# Fitting a nanobody to the strands of a CheW-like domain

How can a binder cover exposed nonpolar side chains when charged groups lie right beside them? Burying hydrocarbon is usually favorable, but stripping water from a charge is costly unless a polar partner takes its place. The target here, a CheW-like domain-containing protein from a Candidatus Stahlbacteria bacterium, posed this problem with a site built largely of strands, where leucines and valines sat among acidic residues and arginines. The binder was a 113-residue nanobody. All structures and binding effects described here were predicted by computer, not measured in a laboratory.

Target sequence: MKYLICRIGKTNLAFQIENVEGVLEEVKIVPVPKAPEYVEGITNVRNQIVSVISLAKLLKKDLKTGQKWILIVEDNNRFICEIDEVGDLINVEETTPVKGKPGIIVSTIERGGEIYSVIDPRKITRG

Starting nanobody: QVQLQESGGGLVQPGGSLRLSCAASGTGYTLVLMGWYRQAPGKERELVASIFITGSTDYAESVEGRFTISRDNVKNTLYLQMNSLKPEDTAMYYCRDEVRNSWGQGTQVTVSS

Folding the sequences together gives this model.
Amino acid sequence: MKYLICRIGKTNLAFQIENVEGVLEEVKIVPVPKAPEYVEGITNVRNQIVSVISLAKLLKKDLKTGQKWILIVEDNNRFICEIDEVGDLINVEETTPVKGKPGIIVSTIERGGEIYSVIDPRKITRG
Amino acid sequence: QVQLQESGGGLVQPGGSLRLSCAASGTGYTLVLMGWYRQAPGKERELVASIFITGSTDYAESVEGRFTISRDNVKNTLYLQMNSLKPEDTAMYYCRDEVRNSWGQGTQVTVSS
Repeated sequence: MKYLICRIGKTNLAFQIENVEGVLEEVKIVPVPKAPEYVEGITNVRNQIVSVISLAKLLKKDLKTGQKWILIVEDNNRFICEIDEVGDLINVEETTPVKGKPGIIVSTIERGGEIYSVIDPRKITRG
Repeated sequence: QVQLQESGGGLVQPGGSLRLSCAASGTGYTLVLMGWYRQAPGKERELVASIFITGSTDYAESVEGRFTISRDNVKNTLYLQMNSLKPEDTAMYYCRDEVRNSWGQGTQVTVSS
């Protein structure tokens, strides 16, 4: 299984590559009144309205620089998330499931002394 | 959706060079994983090279050292520099968005005396 690695602050994240449609360098966010705290608003991606979701708020982490956005796709649902950087592509045979009831982090990958938290996009869109 | 268009194919002598291009359009974002594939008559389509958004590359053993994949993330364009071409490299070459499984129409490369 192939995972796109990304980072928010010092936190290492991983998404299955089939869920990452692309990367954007500029996003104009239009706030949505009364949206949940982790919804920053909406934006236009090639004439389609896409939700802007704060992974930082969902994970209770802080962006360092930000200014990069990953476009996530899951079952025709599309949203973007701000990150600090895109890391390497990692190929692994299996991941280690988290214990107990998973939130948006469902498993981990350990490689090269680093731990990567695997995000399940379905857990974000289960609104 | 994603539209991929290859160019740069042609007829070339053994030992010659060609540079293929693939323009990606219709996205509004930078594609994360792209590849070049080829298919010779009567054979299955095979991966030639792939490149990740960060520039990391992977090559088929048969082309390593002779072919160089590259990309321009601003233009969303993929390239394949093919040097030291052999008759065995004769094939239709396809550009692919690995995530969306989108294919270009292909560009023919023919290496013949």

Residues are numbered sequentially along each chain, not by an antibody scheme. The starting nanobody reached the site with all three of its binding loops, CDR1, CDR2 and CDR3. Every replacement was made in the nanobody, and each mutant was built from and compared with the working design, the best one so far.

## 1. V32L/V99I

The first mutant, V32L/V99I, ranked far lower than the starting design. V32 in CDR1 had rested against target L4, I17 and G22, and V99 in CDR3 against target I17 and E18. With both enlarged, the nanobody could not be placed reliably. Crowding around target I17 was a possible cause, but neither replacement could be singled out.

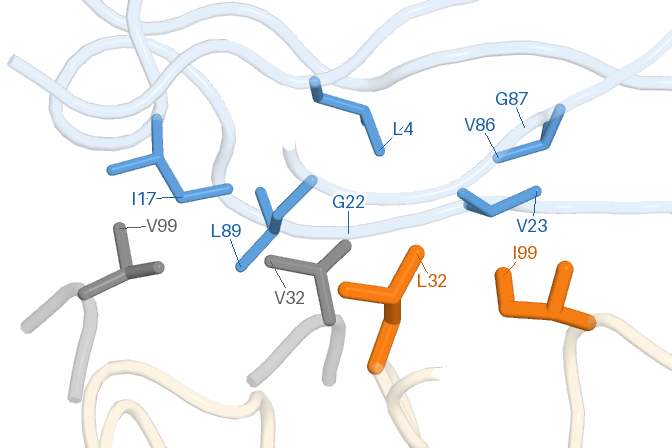
V32L/V99I near target L4, I17 and G22, with old side chains gray, new ones orange and target residues blue, as in all the close-ups. Each close-up shows one of several predicted models, with close polar atoms joined by dashes; the text follows the consensus of the predictions, so the two can differ.

## 2. V32L/T54G

Predicted binding was reduced by V32L/T54G. L32 met target V20 and G22 but gave up valine's contacts with L4 and I17. In CDR2, T54 had only grazed target V86, G87 and D88, and glycine made no lasting contact. Binder F52 gained target G87, while binder V99 lost target E18. Leucine may have fitted the nonpolar patch less well, though a loop loosened by glycine could also have contributed.

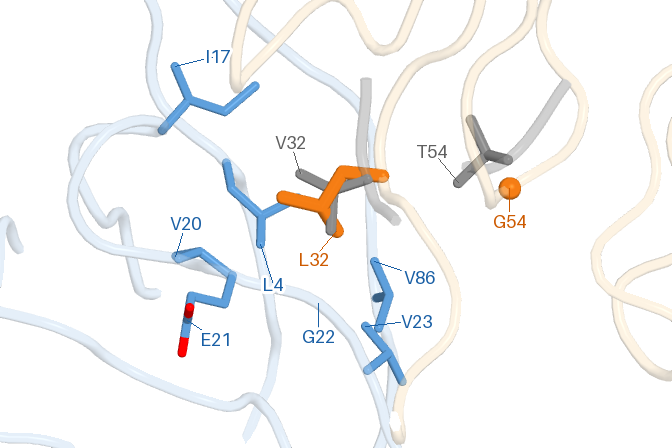
V32L/T54G with target L4, I17, V20, G22 and V86.

## 3. Y29E/V32A

Y29E/V32A gave a much poorer predicted binder, and no trustworthy complex emerged. Y29 in CDR1 had hydrogen-bonded to target E21 while lying against E21, G22, L24 and L71. Glutamate removed that ring and could have repelled target E21, while alanine offered less to cover target L4 and I17. Either might have caused the drop.

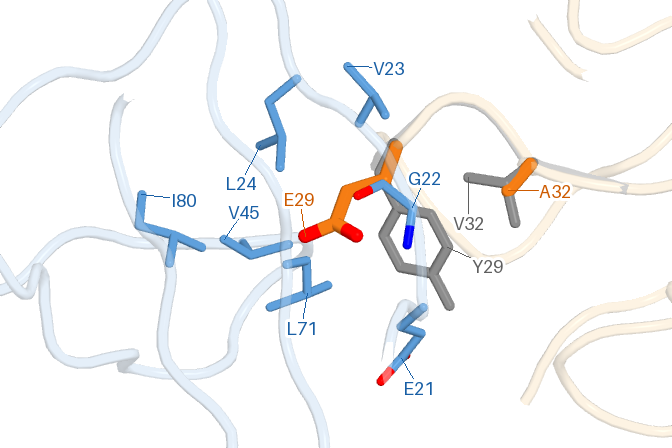
Y29E/V32A laid onto the earlier design's pose, with target E21, G22, L24 and L71.

## 4. Y29W

With Y29W, predicted binding was essentially unchanged. Tryptophan kept tyrosine's contacts with target E21, G22, L24 and L71, added V45 and R78, and hydrogen-bonded to the backbone of E21. Both side chains pair a flat ring with a hydrogen-bond donor, which probably made them interchangeable here. The wider coverage brought no clear gain, so Y29 stayed.

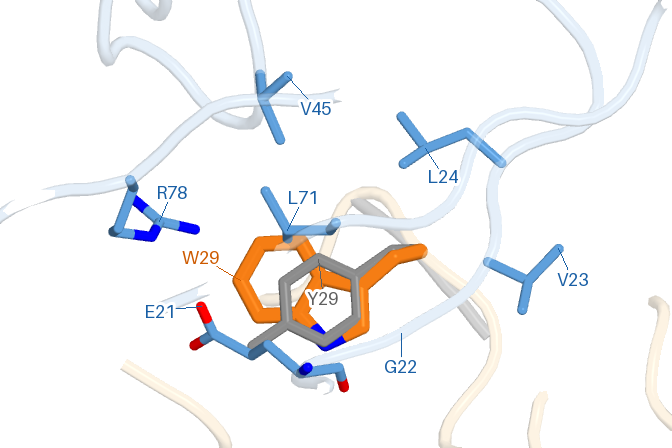
Y29W among target E21, L24, V45, L71 and R78.

## 5. Y29R

The Y29R mutant ranked far lower. Arginine might have seemed a natural partner for target E21, yet the nanobody adopted a different pose, in which R29 merely brushed target D88. Tyrosine's hydrogen bond and its contacts with the target leucines were gone. Opposite charge apparently could not substitute for an aromatic ring.

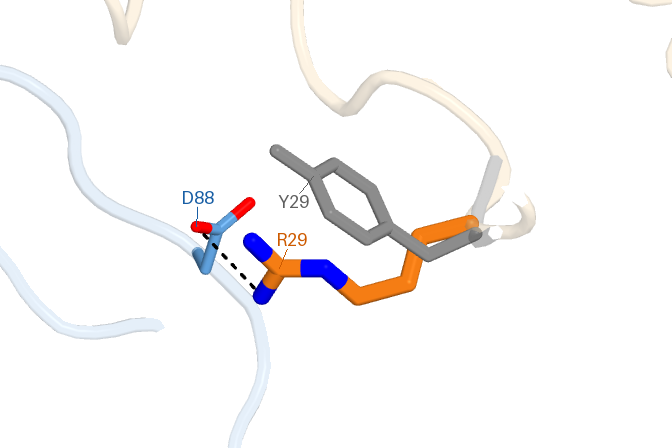
Y29R and target D88, with the old binder laid onto the new pose.

## 6. G28L

G28L made the nanobody a poorer predicted binder. G28 in CDR1 had lain just within reach of target L24, V45 and R46, and leucine only skimmed R46. These faint contacts did little to explain the result. Glycine allows backbone angles that leucine disfavors, so the cost may have been in loop shape.

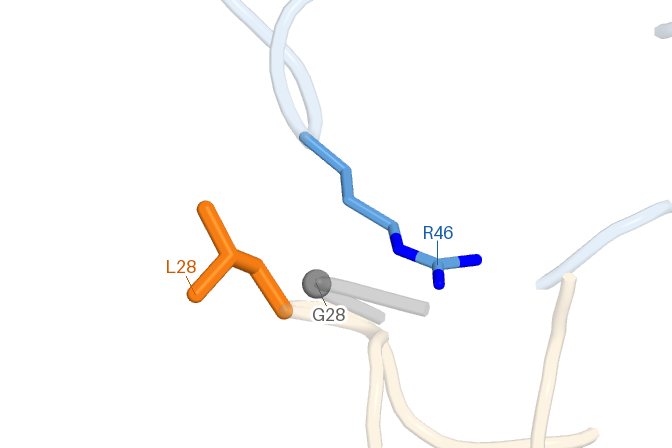
G28L beside target R46.

## 7. V32D

Predicted binding was sharply reduced by V32D, and the model found no dependable placement. Valine had covered target L4, I17 and G22, a patch with no side chain able to compensate a buried carboxylate. Because this replacement came alone, it gave direct support to the idea that position 32 needed to be nonpolar.

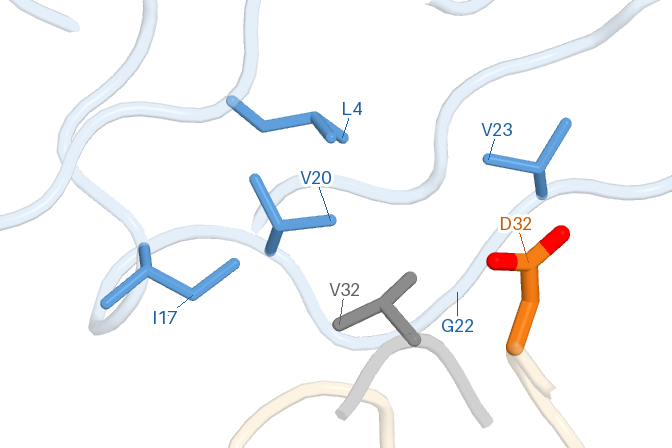
V32D near target L4, I17, V20 and G22.

## 8. I53H

I53H also ranked far lower. I53 in CDR2 had leaned on target V23, an aliphatic pairing that was easy to overlook. With histidine there, the binding arrangement became uncertain. A flat, polar ring was probably a poor match for the branched hydrocarbon of valine.

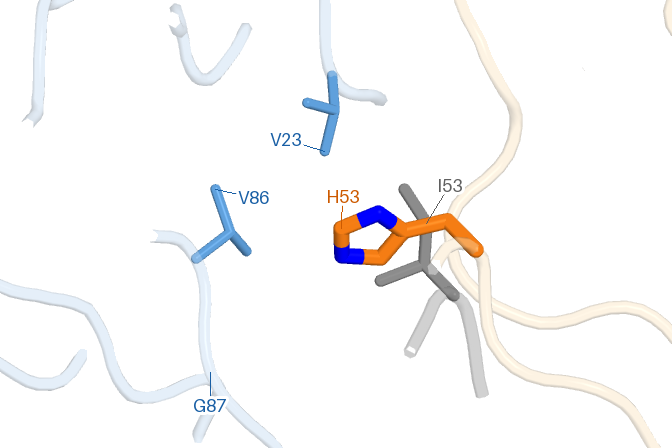
I53H with target V23, V86 and G87.

## 9. I53S/V99I

The I53S/V99I mutant was a much poorer predicted binder, again without a credible complex. Serine removed most of the side chain that had covered target V23, and isoleucine added bulk where V99 had met target I17 and E18. The result agreed with a need for hydrocarbon at position 53, but V99I had also appeared in mutant 1 and could have shared the blame.

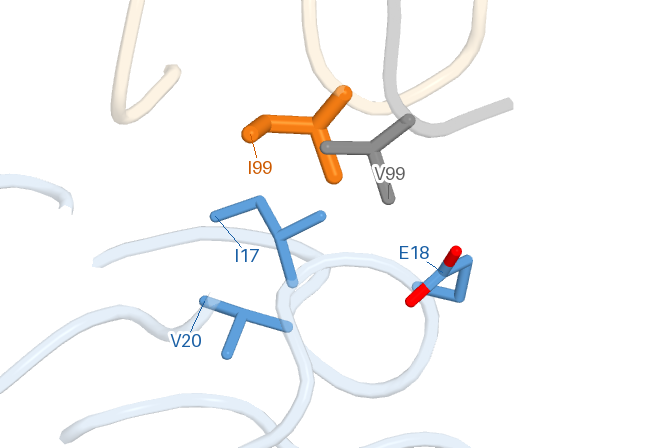
V99I near target I17, E18 and V20.

## 10. G26W

G26W improved predicted binding. G26 in CDR1 had hardly reached target R46, whereas W26 lay against it and also hydrogen-bonded to it through the binder's backbone. An indole offers a broad face to arginine's aliphatic stem and flat, charged tip, which plausibly explained the gain. This mutant became the working design.

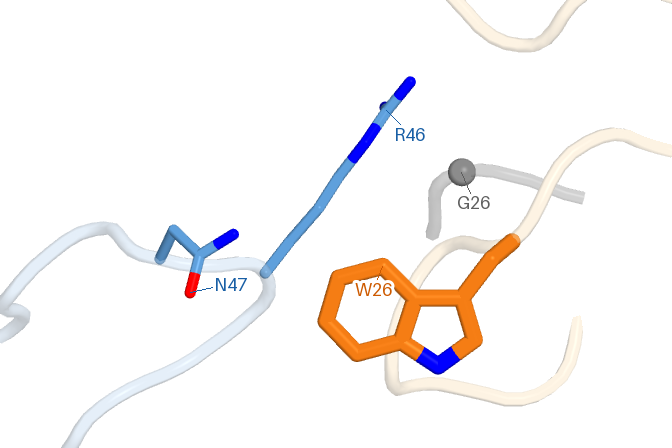
G26W beside target R46 and N47.

## 11. V32I/I53L

V32I/I53L ranked far below the new working design. I32 touched target I17, V20 and G22 but not L4, and L53 met target V86 instead of V23. Binder Y29 gained target R46, but W26 lost its hydrogen bond to that residue. Binder L33 and V99 also parted from target L89 and E18, respectively. Small changes in side-chain shape thus seemed to shift the whole interface, although their effects could not be separated.

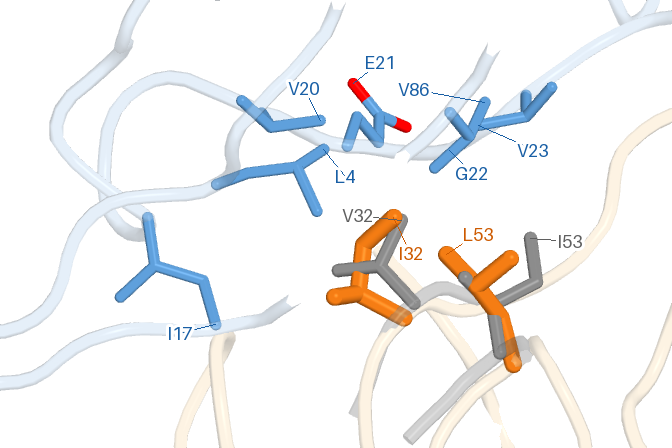
V32I/I53L with target L4, I17, V20, V23 and V86.

## 12. G28S/F52Y

Predicted binding was greatly reduced by G28S/F52Y. Serine, like glycine, only grazed target L24. F52 in CDR2 had covered target L4, D88 and L89, but tyrosine retained just L89, and binder V32 and V99 lost target G22 and E18. New contacts from binder I53 to target V86 and binder T54 to target G87, plus a hydrogen bond from T54 to target D88, did not compensate. The added hydroxyl at 52 or the loss of glycine at 28 may have been responsible.

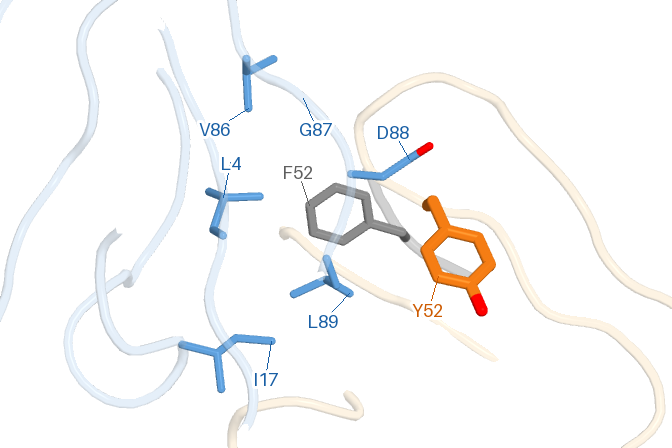
F52Y with target L4, G87, D88 and L89.

## 13. T30A/R100Y

T30A/R100Y produced a much poorer predicted binder. A30 in CDR1 preserved threonine's backbone-to-backbone hydrogen bond with target V23. In CDR3, R100 had only brushed target E18, E21 and V73, while tyrosine settled against E21 and V73. Target R46 lost its hydrogen bond with binder W26, instead bonding to the backbone of binder Q1 and touching Y29, and binder L33 left target L89. That rearrangement, or the removal of a positive charge near the target glutamates, may have outweighed the new contacts.

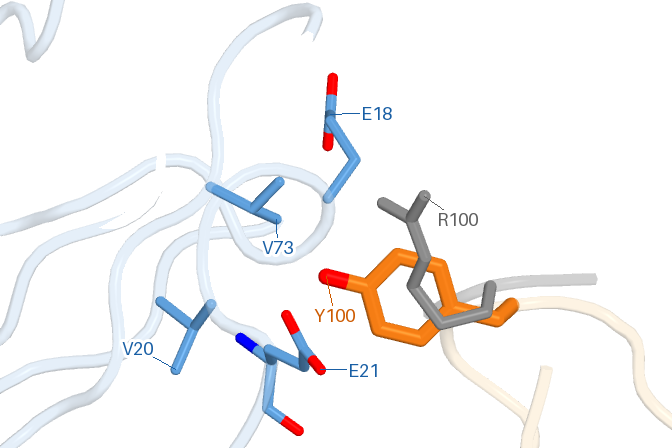
R100Y with target E18, E21 and V73.

## 14. L31E

The L31E mutant ranked far lower, and its position on the target was left unresolved. L31 in CDR1 had made only glancing contact with target E21, so lost packing against the target explained little. Glutamate may have repelled that acid, or leucine may have been supporting the loop itself.

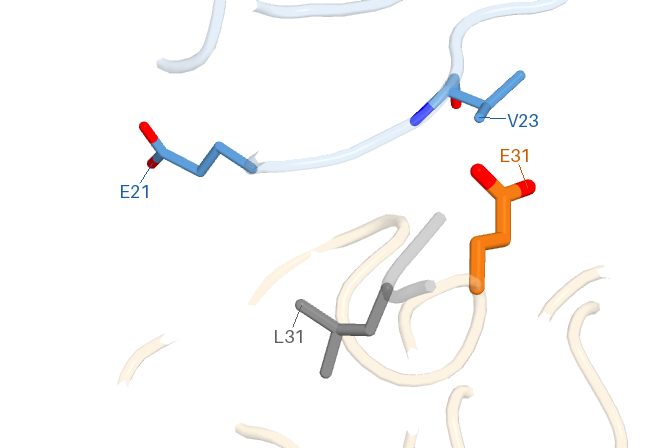
L31E laid onto the earlier design's pose, with target E21 and V23.

## 15. T30N/V99L

T30N/V99L reduced predicted binding by a large margin, leaving no reliable model of the complex. T30 had paired its backbone with target V23, and V99 had rested on target I17 and E18. Asparagine favors different backbone conformations from threonine, and leucine needs more room than valine. Either could have disturbed the fit.

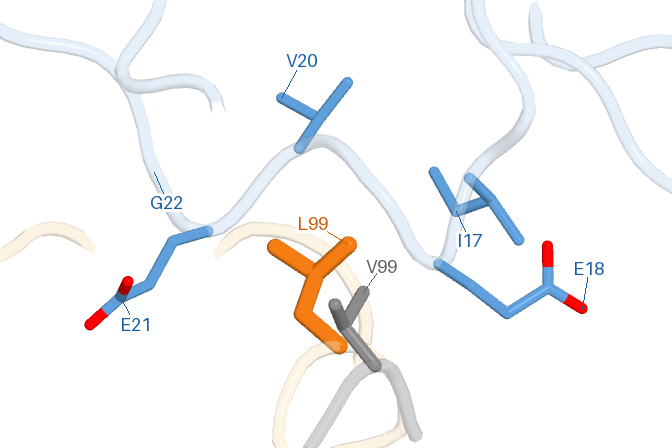
V99L laid onto the earlier design's pose, with target I17, E18 and V20.

## 16. V32I/F52L

V32I/F52L was a better predicted binder. I32 kept valine's contacts with target L4, I17 and G22 and extended to V20. L52 stayed against target D88 and L89 but gave up L4. Nearby, binder T54 gained target G87 and binder S56 hydrogen-bonded to target D88, although V99 lost target E18. The smaller residue at 52 may have let CDR2 settle closer while isoleucine filled the neighboring space. Both replacements joined W26 in the working design.

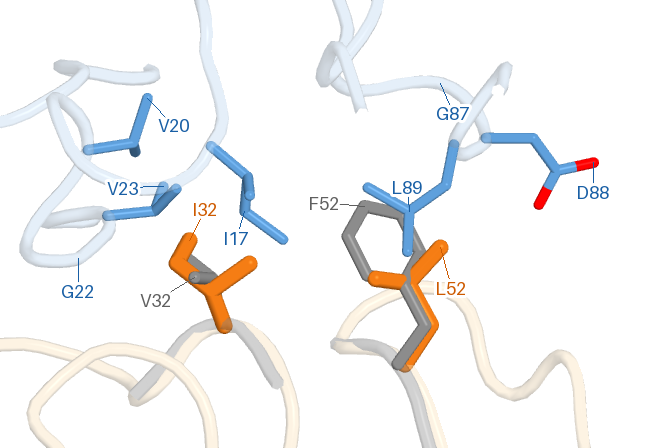
V32I/F52L with target I17, V20, G22, D88 and L89.

## 17. Y29R/L33I

Y29R/L33I ranked far lower and yielded no convincing placement. In the working design, Y29 had hydrogen-bonded to target E21 and covered E21, G22, L24, V45 and L71, while L33 in CDR1 now rested on target I17. Y29R alone had been very damaging in mutant 5, so this result said little about L33I.

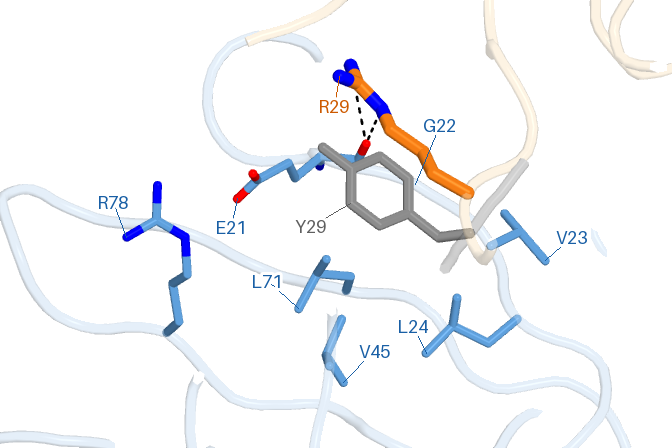
Y29R among target E21, L24, V45 and L71.

## 18. Y29W/L52I

Predicted binding was reduced with Y29W/L52I. W29 covered the same target residues as tyrosine and hydrogen-bonded to the backbone of target E21. I52 kept target L89 but lost D88, which binder T54 picked up. Since Y29W had been neutral earlier, isoleucine's branching close to the backbone was the likelier cause, though it was not tested alone.

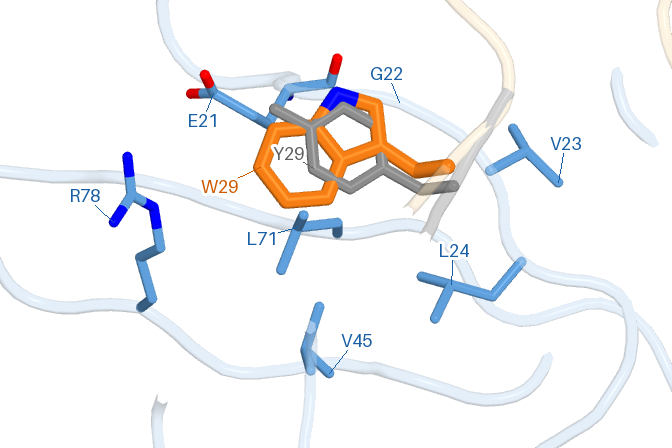
Y29W with target E21, G22, L24, V45 and L71.

## 19. L52F

Restoring phenylalanine with L52F gave a poorer predicted binder. The ring touched more of the target than leucine had, adding L4, V86 and G87 to D88 and L89. However, binder I32 and L33 both lost target I17, and binder T54 lost target G87. The larger side chain seemed to make its contacts at its neighbors' expense. This single replacement showed that leucine was favored alongside I32, but left the separate value of V32I unsettled.

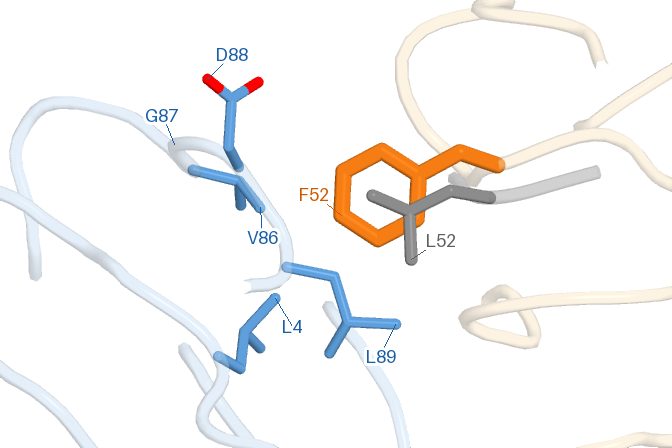
L52F with target L4, V86, G87, D88 and L89.

## The final design

The best design overall was mutant 16, carrying G26W/V32I/F52L. It ranked higher than the starting nanobody, and its interface was predicted with confidence.

Final nanobody: QVQLQESGGGLVQPGGSLRLSCAASWTGYTLILMGWYRQAPGKERELVASILITGSTDYAESVEGRFTISRDNVKNTLYLQMNSLKPEDTAMYYCRDEVRNSWGQGTQVTVSS

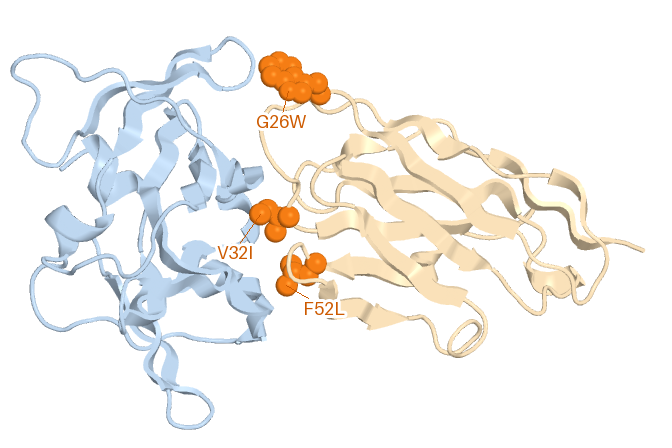
The final complex, with the target pale blue, the binder pale orange and the side chains that differ from the start shown as orange spheres.

## What this target wants from a binder

In CDR1, the predictions favored tryptophan at 26 against target R46, and an aromatic hydrogen-bond donor, tyrosine or tryptophan, at 29 over target E21, L24 and L71. The backbone of T30 paired with target V23. Position 32 suited a nonpolar, beta-branched residue, valine or isoleucine, against target L4, I17 and G22. Binder L33 and V99 completed the cover of target I17, and every mutant that enlarged V99 ranked far lower, though always with a second replacement present.

In CDR2, the predictions favored leucine at 52 against target D88 and L89, and isoleucine at 53 against target V23. The small hydroxyl-bearing residues T54 and S56 supplied hydrogen bonds to target D88.

They disfavored arginine at 29, acids at 31 or 32, histidine at 53 and leucine in place of G28. Extra contacts from one side chain were no guarantee of better predicted binding. The preferred side chains covered their own part of the site while leaving their neighbors' main contacts in place.